# Fitting a nanobody to the edge of a STAS domain

How do you grip a surface where glutamates, lysines and hydrophobic side chains sit side by side? Charges need partners, oily patches need cover, and exposed backbone needs hydrogen bonds. That is the problem posed by this site on a STAS domain-containing protein from Bacteroidota.

Target sequence: MLEIEEFTKQDKLSLLFSGDLSVANTSEHQQQLLKAASKISHVHVKVANVENMDLSFLQLLFAWAQSMKRSGKNLTFDFLLGQEFERIFDESGFRQVFS

Starting nanobody: QVQLQESGGGLVQAGGSLRLSCAASGRTSSTLAMGWFRQAPGKEREFVAAVRWSSGSTYNADSVKGRFTISRDNAKNTVSLQMNSLKPEDTAVYYCAASLVFTDYLELYDYWGQGTQVTVSS

Computed backbone of the complex, before any changes:
Amino acid sequence: MLEIEEFTKQDKLSLLFSGDLSVANTSEHQQQLLKAASKISHVHVKVANVENMDLSFLQLLFAWAQSMKRSGKNLTFDFLLGQEFERIFDESGFRQVFS
Amino acid sequence: QVQLQESGGGLVQAGGSLRLSCAASGRTSSTLAMGWFRQAPGKEREFVAAVRWSSGSTYNADSVKGRFTISRDNAKNTVSLQMNSLKPEDTAVYYCAASLVFTDYLELYDYWGQGTQVTVSS
Repeated sequence: MLEIEEFTKQDKLSLLFSGDLSVANTSEHQQQLLKAASKISHVHVKVANVENMDLSFLQLLFAWAQSMKRSGKNLTFDFLLGQEFERIFDESGFRQVFS
Repeated sequence: QVQLQESGGGLVQAGGSLRLSCAASGRTSSTLAMGWFRQAPGKEREFVAAVRWSSGSTYNADSVKGRFTISRDNAKNTVSLQMNSLKPEDTAVYYCAASLVFTDYLELYDYWGQGTQVTVSS
């Protein structure tokens, strides 16, 4: 699940990824990410309460994050992964990319 | 595709109350937020209130805070706006809208209803 929040009194776009973060949901997540506001100056991404995660999610998030950085956005990431998903995150090399 | 239909508008005396309703149909599974906007004659469309579909969390414009309450009914796929202590300045066409973003930014709402007229007489 991806939940997106942005209000005029907050100079911040907030994204919360949770639940099944796998190839089964990648197309839906991509469509949601494409509709996020382009007027955002700061983007905060939280990944928490993960039930499933694979490489397709990390690749989507990376591609989207690079597009946002190229448009001048400031991104911060907060990964709260359980022990079972830390291995995928570390072995993929994405931990350093999102630091 | 999401289809939205407002109801409950009408004429009311200042200090009175109205309850607007919005029925959502179609592909509502990708909708994360529902909102109400209004447009007075000769003015730009403005944000009134929004509700996050999943949690029921709400956000109100300052101009209606304490007077208007947005709520949702997941079982009926409806969103309501309870409007209390109505003022002549609340006279407008009220629009229901749907978004993938919980937001007060008008440009982020992809689906719109036809609107319902609310007229508050002095």

Every structure and outcome here is a computer prediction, untested in the lab. Numbering runs sequentially along each chain, not by an antibody scheme. Each trial mutates the best design so far and is compared with it.

## CDR3, CDR2 and the target's N-terminal stretch

Problem: What does D104K do in CDR3?

Solution: It scores far below the starting design. Asp104 rests against the target's Phe7 and Thr8, hydrogen bonding to Thr8's backbone and side chain. With lysine, the model cannot place the binder reliably. A long cation probably cannot replace a short hydrogen bond acceptor.

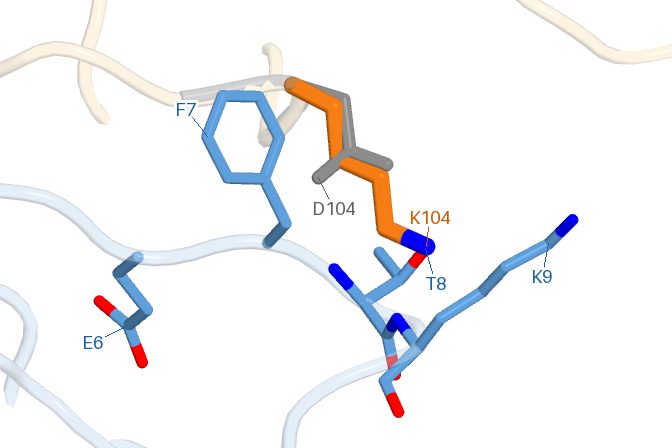
D104K laid onto the earlier pose near target Glu6 to Lys9, with the old side chain gray, the new one orange and target residues blue. Throughout, dashed lines are the polar contacts of just the one model drawn; the text counts only contacts that most of the models share.

Problem: How does F102Y fare, also in CDR3?

Solution: Its rank is essentially unchanged, so Phe102 stays. Either ring lies against the target's Glu5 and Phe7, and the backbone hydrogen bonds to target Ile4 and Glu6 persist. The hydroxyl seems to add nothing.

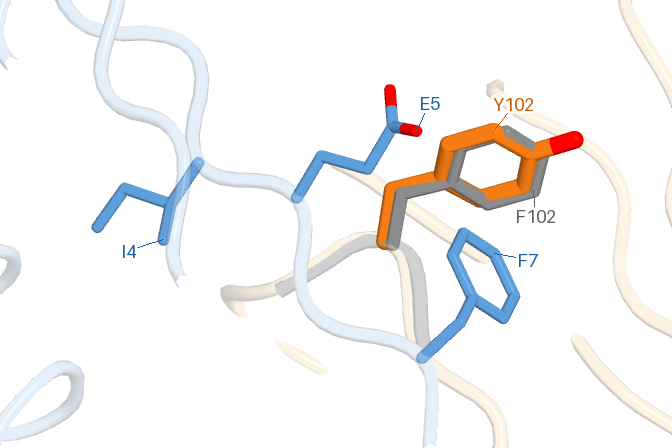
F102Y beside target Ile4, Glu5 and Phe7.

Problem: What about Y59L/T103H, spanning CDR2 and CDR3?

Solution: The pair is predicted to impair binding severely. Tyr59 covers the target's Phe7, and Thr103 hydrogen bonds to the backbone of target Glu6. The variant's placement is uncertain, and either mutation could be responsible.

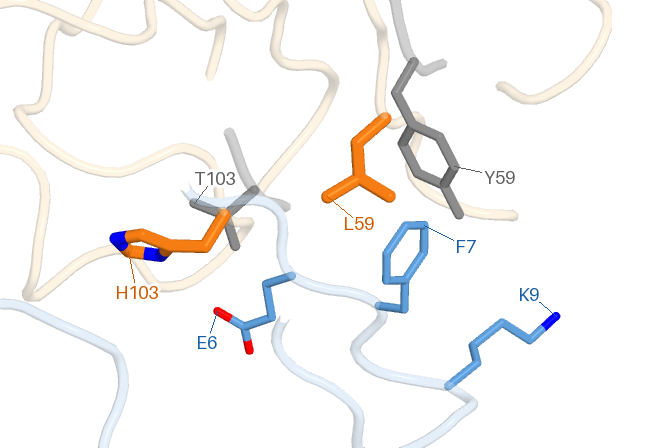
Y59L/T103H near target Glu6, Phe7 and Lys9.

Problem: What happens with R52K in CDR2?

Solution: It scores about level, and Arg52 is kept. Arginine forms salt bridges with the target's Glu3 and Glu5, which lysine only grazes. The contacts do not explain why that loss costs so little.

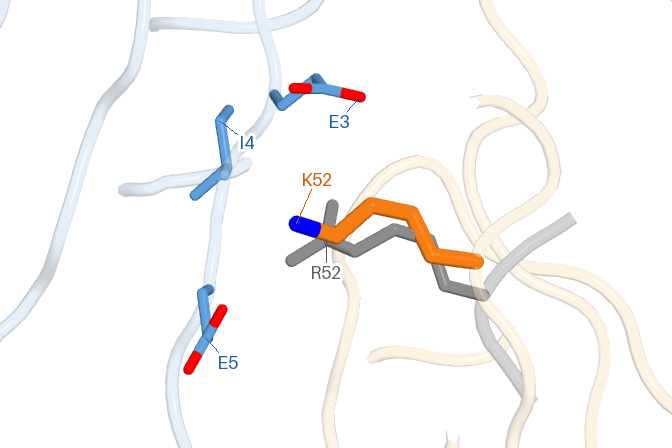
R52K beside target Glu3, Ile4 and Glu5.

Problem: How does Y59A/D104V compare?

Solution: It ranks much lower, with no dependable binding geometry. Alanine removes the ring that meets the target's Phe7, and valine's side chain cannot hydrogen bond to target Thr8. Either loss could matter.

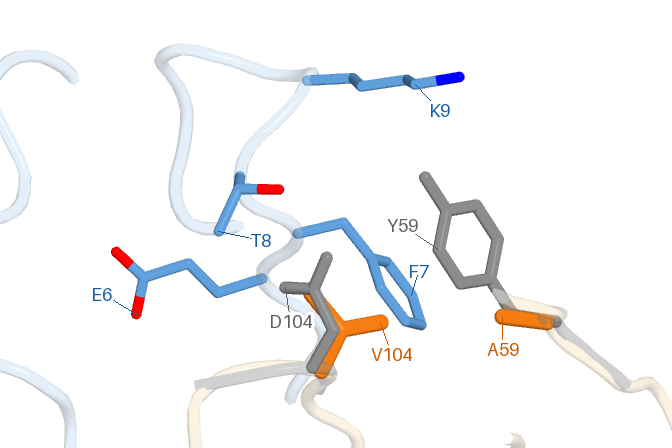
Y59A/D104V laid onto the earlier pose near target Glu6 to Lys9.

Problem: And Y59A/D104I, with a slightly larger side chain at 104?

Solution: This is expected to be a far weaker binder, again without a settled pose. Isoleucine is no more able than valine to replace Asp104's hydrogen bonds, though Y59A obscures its share of the damage.

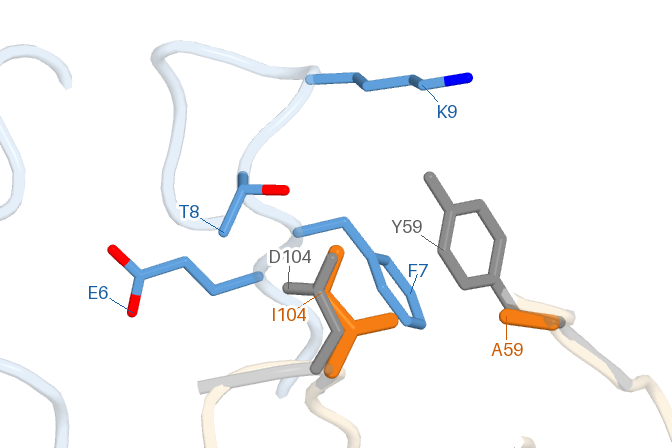
Y59A/D104I laid onto the earlier pose near target Glu6 to Lys9.

Problem: What does V101M do in CDR3?

Solution: By the model, it is less likely to bind. Val101 nestles against the target's Ile4 and Glu5, whereas methionine leaves the pose in doubt. Its longer side chain may not fit there.

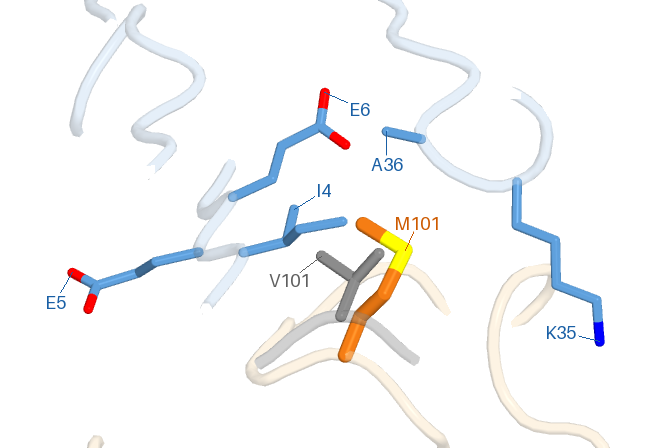
V101M among target Ile4, Glu5, Glu6, Lys35 and Ala36.

Problem: Where does R52M/V101S land?

Solution: It ranks about the same and is not kept. Met52 gives up the salt bridges and merely brushes the target's Glu3. Ser101 still meets target Ile4 but loses Glu5. Those bridges appear dispensable in this setting.

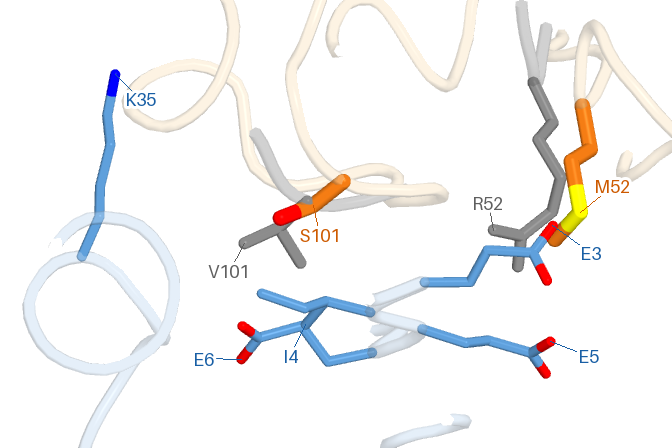
R52M/V101S near target Glu3 to Glu6 and Lys35.

## The rim: the target's lysines and Met1

Problem: What follows from T103N/D110A, both in CDR3?

Solution: The design scores far below the best design so far and has no trustworthy pose. The mutations replace Thr103, which bonds to the target's Glu6 backbone, and Asp110, which pairs with target Lys35. Their effects cannot be separated.

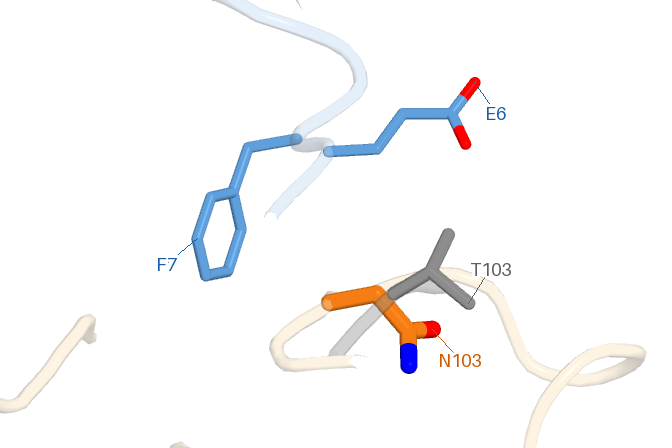
T103N beside target Glu6 and Phe7.

Problem: How do the CDR3 neighbors E107D/L108H fare?

Solution: Predicted binding is about unchanged, so the starting design stands. Asp107 loses Glu107's salt bridge to the target's Lys39. Leu108 only skims target Glu6, Lys35 and Ala37, while His108 hydrogen bonds to Glu6. Gain and loss may cancel.

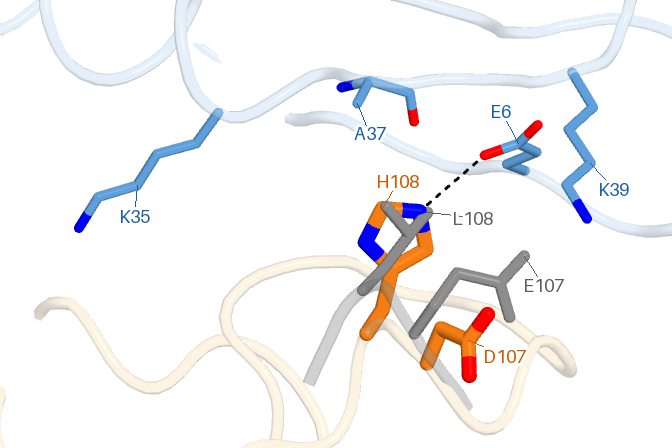
E107D/L108H near target Glu6, Lys35, Ala37 and Lys39.

Problem: What about S54R/E107D, which includes a CDR2 mutation?

Solution: It ranks higher and becomes the best design so far. Position 54 trades serine's hydrogen bond to the target's Glu3 for arginine's contact with target Met1. This time Asp107 keeps the salt bridge to target Lys39. Arginine's reach plausibly helps, but neither mutation is tested alone.

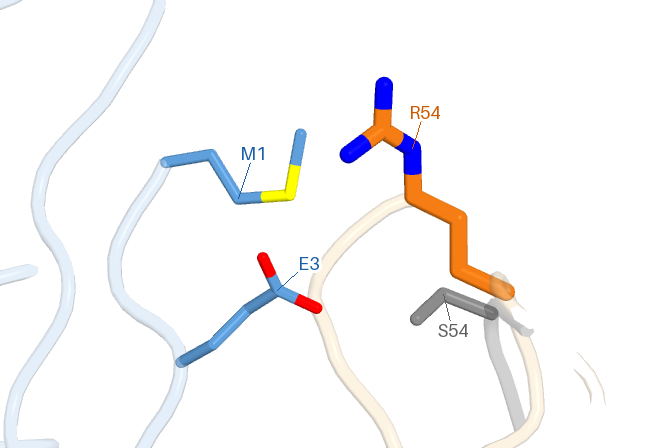
S54R beside target Met1 and Glu3.

Problem: What does R54I/D107N do to this new design?

Solution: It scores below its parent and is dropped. Ile54 still lies against the target's Met1, but neutral Asn107 finds no lasting partner in place of target Lys39. Losing either charge might explain the decline.

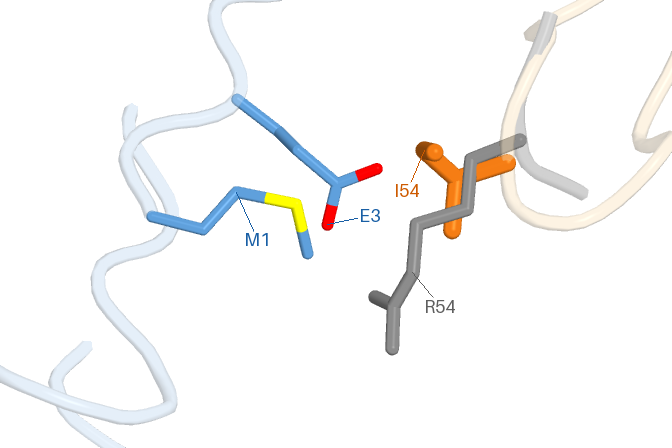
R54I beside target Met1 and Glu3.

Problem: How does L108R fare?

Solution: It is predicted to improve binding and is carried forward. Leucine hardly reaches the target's Glu6 and Lys35. Arginine forms a salt bridge with Glu6 and hydrogen bonds to the backbone of target Lys35, Ala36 and Ala37, where a helix ends. Exposed carbonyls at such an end typically welcome a positive donor.

Elsewhere, the binder's Thr103 settles against target Glu6 and its Tyr105 against target Ile40, while Asp110 loses its salt bridge to target Lys35.

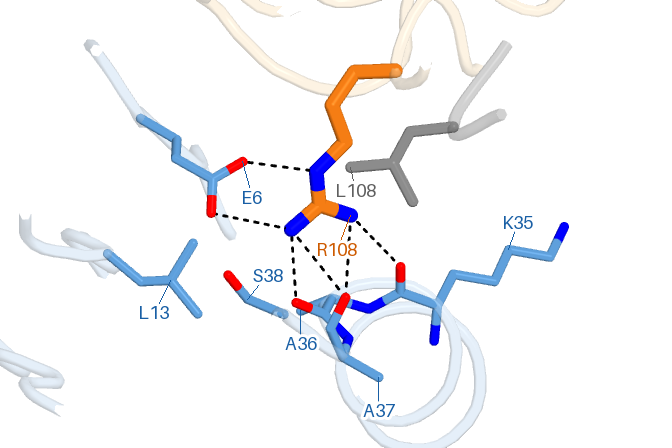
L108R among target Glu6, Leu13 and Lys35 to Ser38.

## Around the target's Ile4

Problem: What happens with R54Y/L100F, aromatic rings in CDR2 and CDR3?

Solution: The rank hardly moves, and neither is kept. Tyr54 meets the target's Met1 as arginine does. Leu100 now only grazes target Ile4 and Lys35, while Phe100 presses against both and Ala36. More contact brings no evident net benefit.

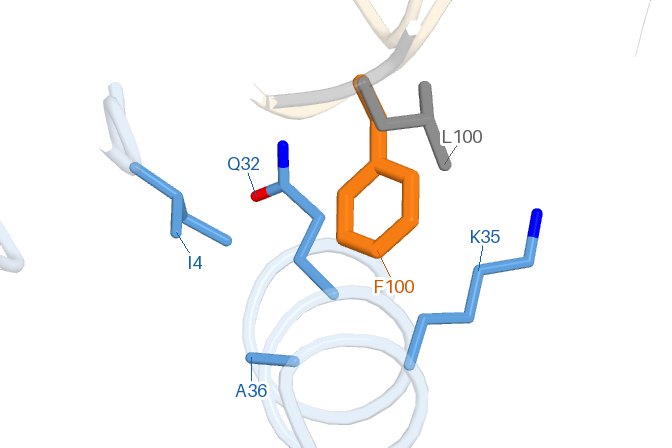
L100F among target Ile4, Gln32, Lys35 and Ala36.

Problem: And L100E/V101I, side by side in CDR3?

Solution: This is expected to be a stronger binder, and it becomes the best design so far. Glu100 gives up leucine's faint contacts and holds none steadily. Ile101 stays against the target's Ile4 but loses Glu5, and Thr31 in the binder's CDR1 now reaches target Met1. These contacts do not clearly explain the gain or assign it to either mutation.

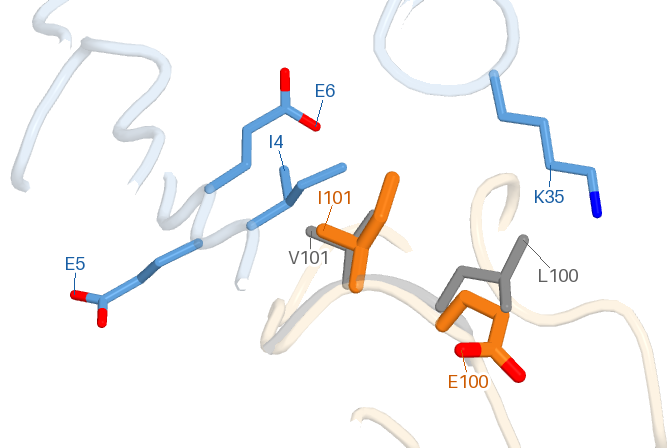
L100E/V101I near target Ile4, Glu5, Glu6 and Lys35.

Problem: What does R52S/I101T do?

Solution: It ranks far lower and is discarded. Here Arg52 lies against the target's Glu3, forms salt bridges with Glu3 and Glu5, and hydrogen bonds to the backbone of target Ile4. Ser52 keeps none of this, though Thr101 still meets Ile4.

The binder's Thr31 leaves target Met1, and Tyr105 leaves target Phe7 and Ile40. New contacts from Arg54 to target Glu3, and from Thr103 and Arg108 to target Glu6, apparently cannot compensate. Since lysine and methionine are tolerated at 52 earlier, length may matter more than charge, although I101T could also contribute.

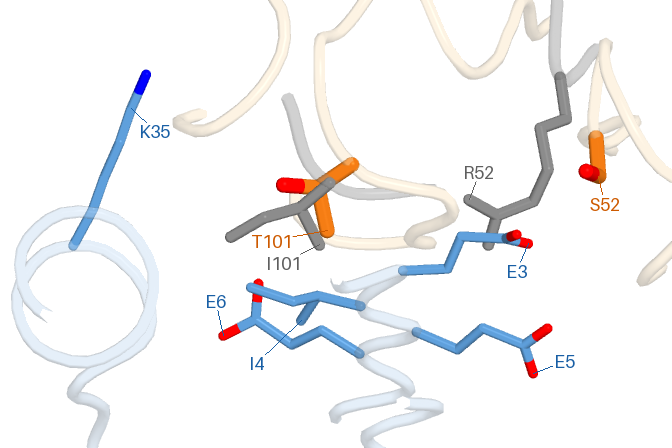
R52S/I101T near target Glu3 to Glu6 and Lys35.

## The whole interface

The best design overall carries S54R/L100E/V101I/E107D/L108R. It scores far above the start, with a confidently predicted interface.

Final nanobody: QVQLQESGGGLVQAGGSLRLSCAASGRTSSTLAMGWFRQAPGKEREFVAAVRWRSGSTYNADSVKGRFTISRDNAKNTVSLQMNSLKPEDTAVYYCAASEIFTDYLDRYDYWGQGTQVTVSS

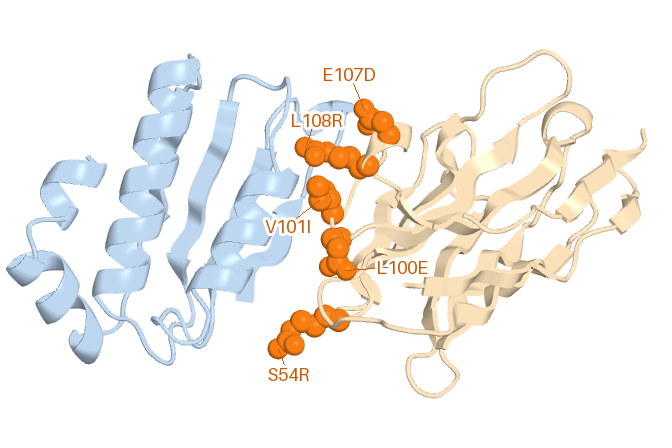
The final complex, with the target pale blue, the binder pale orange and side chains that differ from the start as orange spheres.

The predictions favor a CDR3 that runs along the target's Ile4 to Thr8. On the binder, that means an aromatic residue at 102 with its backbone hydrogen bonds intact, Thr103 and Asp104 as short polar partners, and Tyr105 for cover. Tyr59 adds a ring against target Phe7, and framework Asp62 pairs with target Lys9.

Around this core, the clearest preference is Arg108, linking target Glu6 to the helix end. The model also favors a long side chain at 52, arginine at 54 beside target Met1, and isoleucine at 101 against target Ile4, though the last two arrive only alongside other mutations. Glu100 and Asp107 make no steady contact in the final complex.

The predictions argue against lysine at 104, methionine at 101, and R52S combined with I101T. Treat the binder's Tyr59, Thr103 and Asp104 with particular care: every variant that alters any of them ranks far lower, even if paired mutations leave the individual blame uncertain.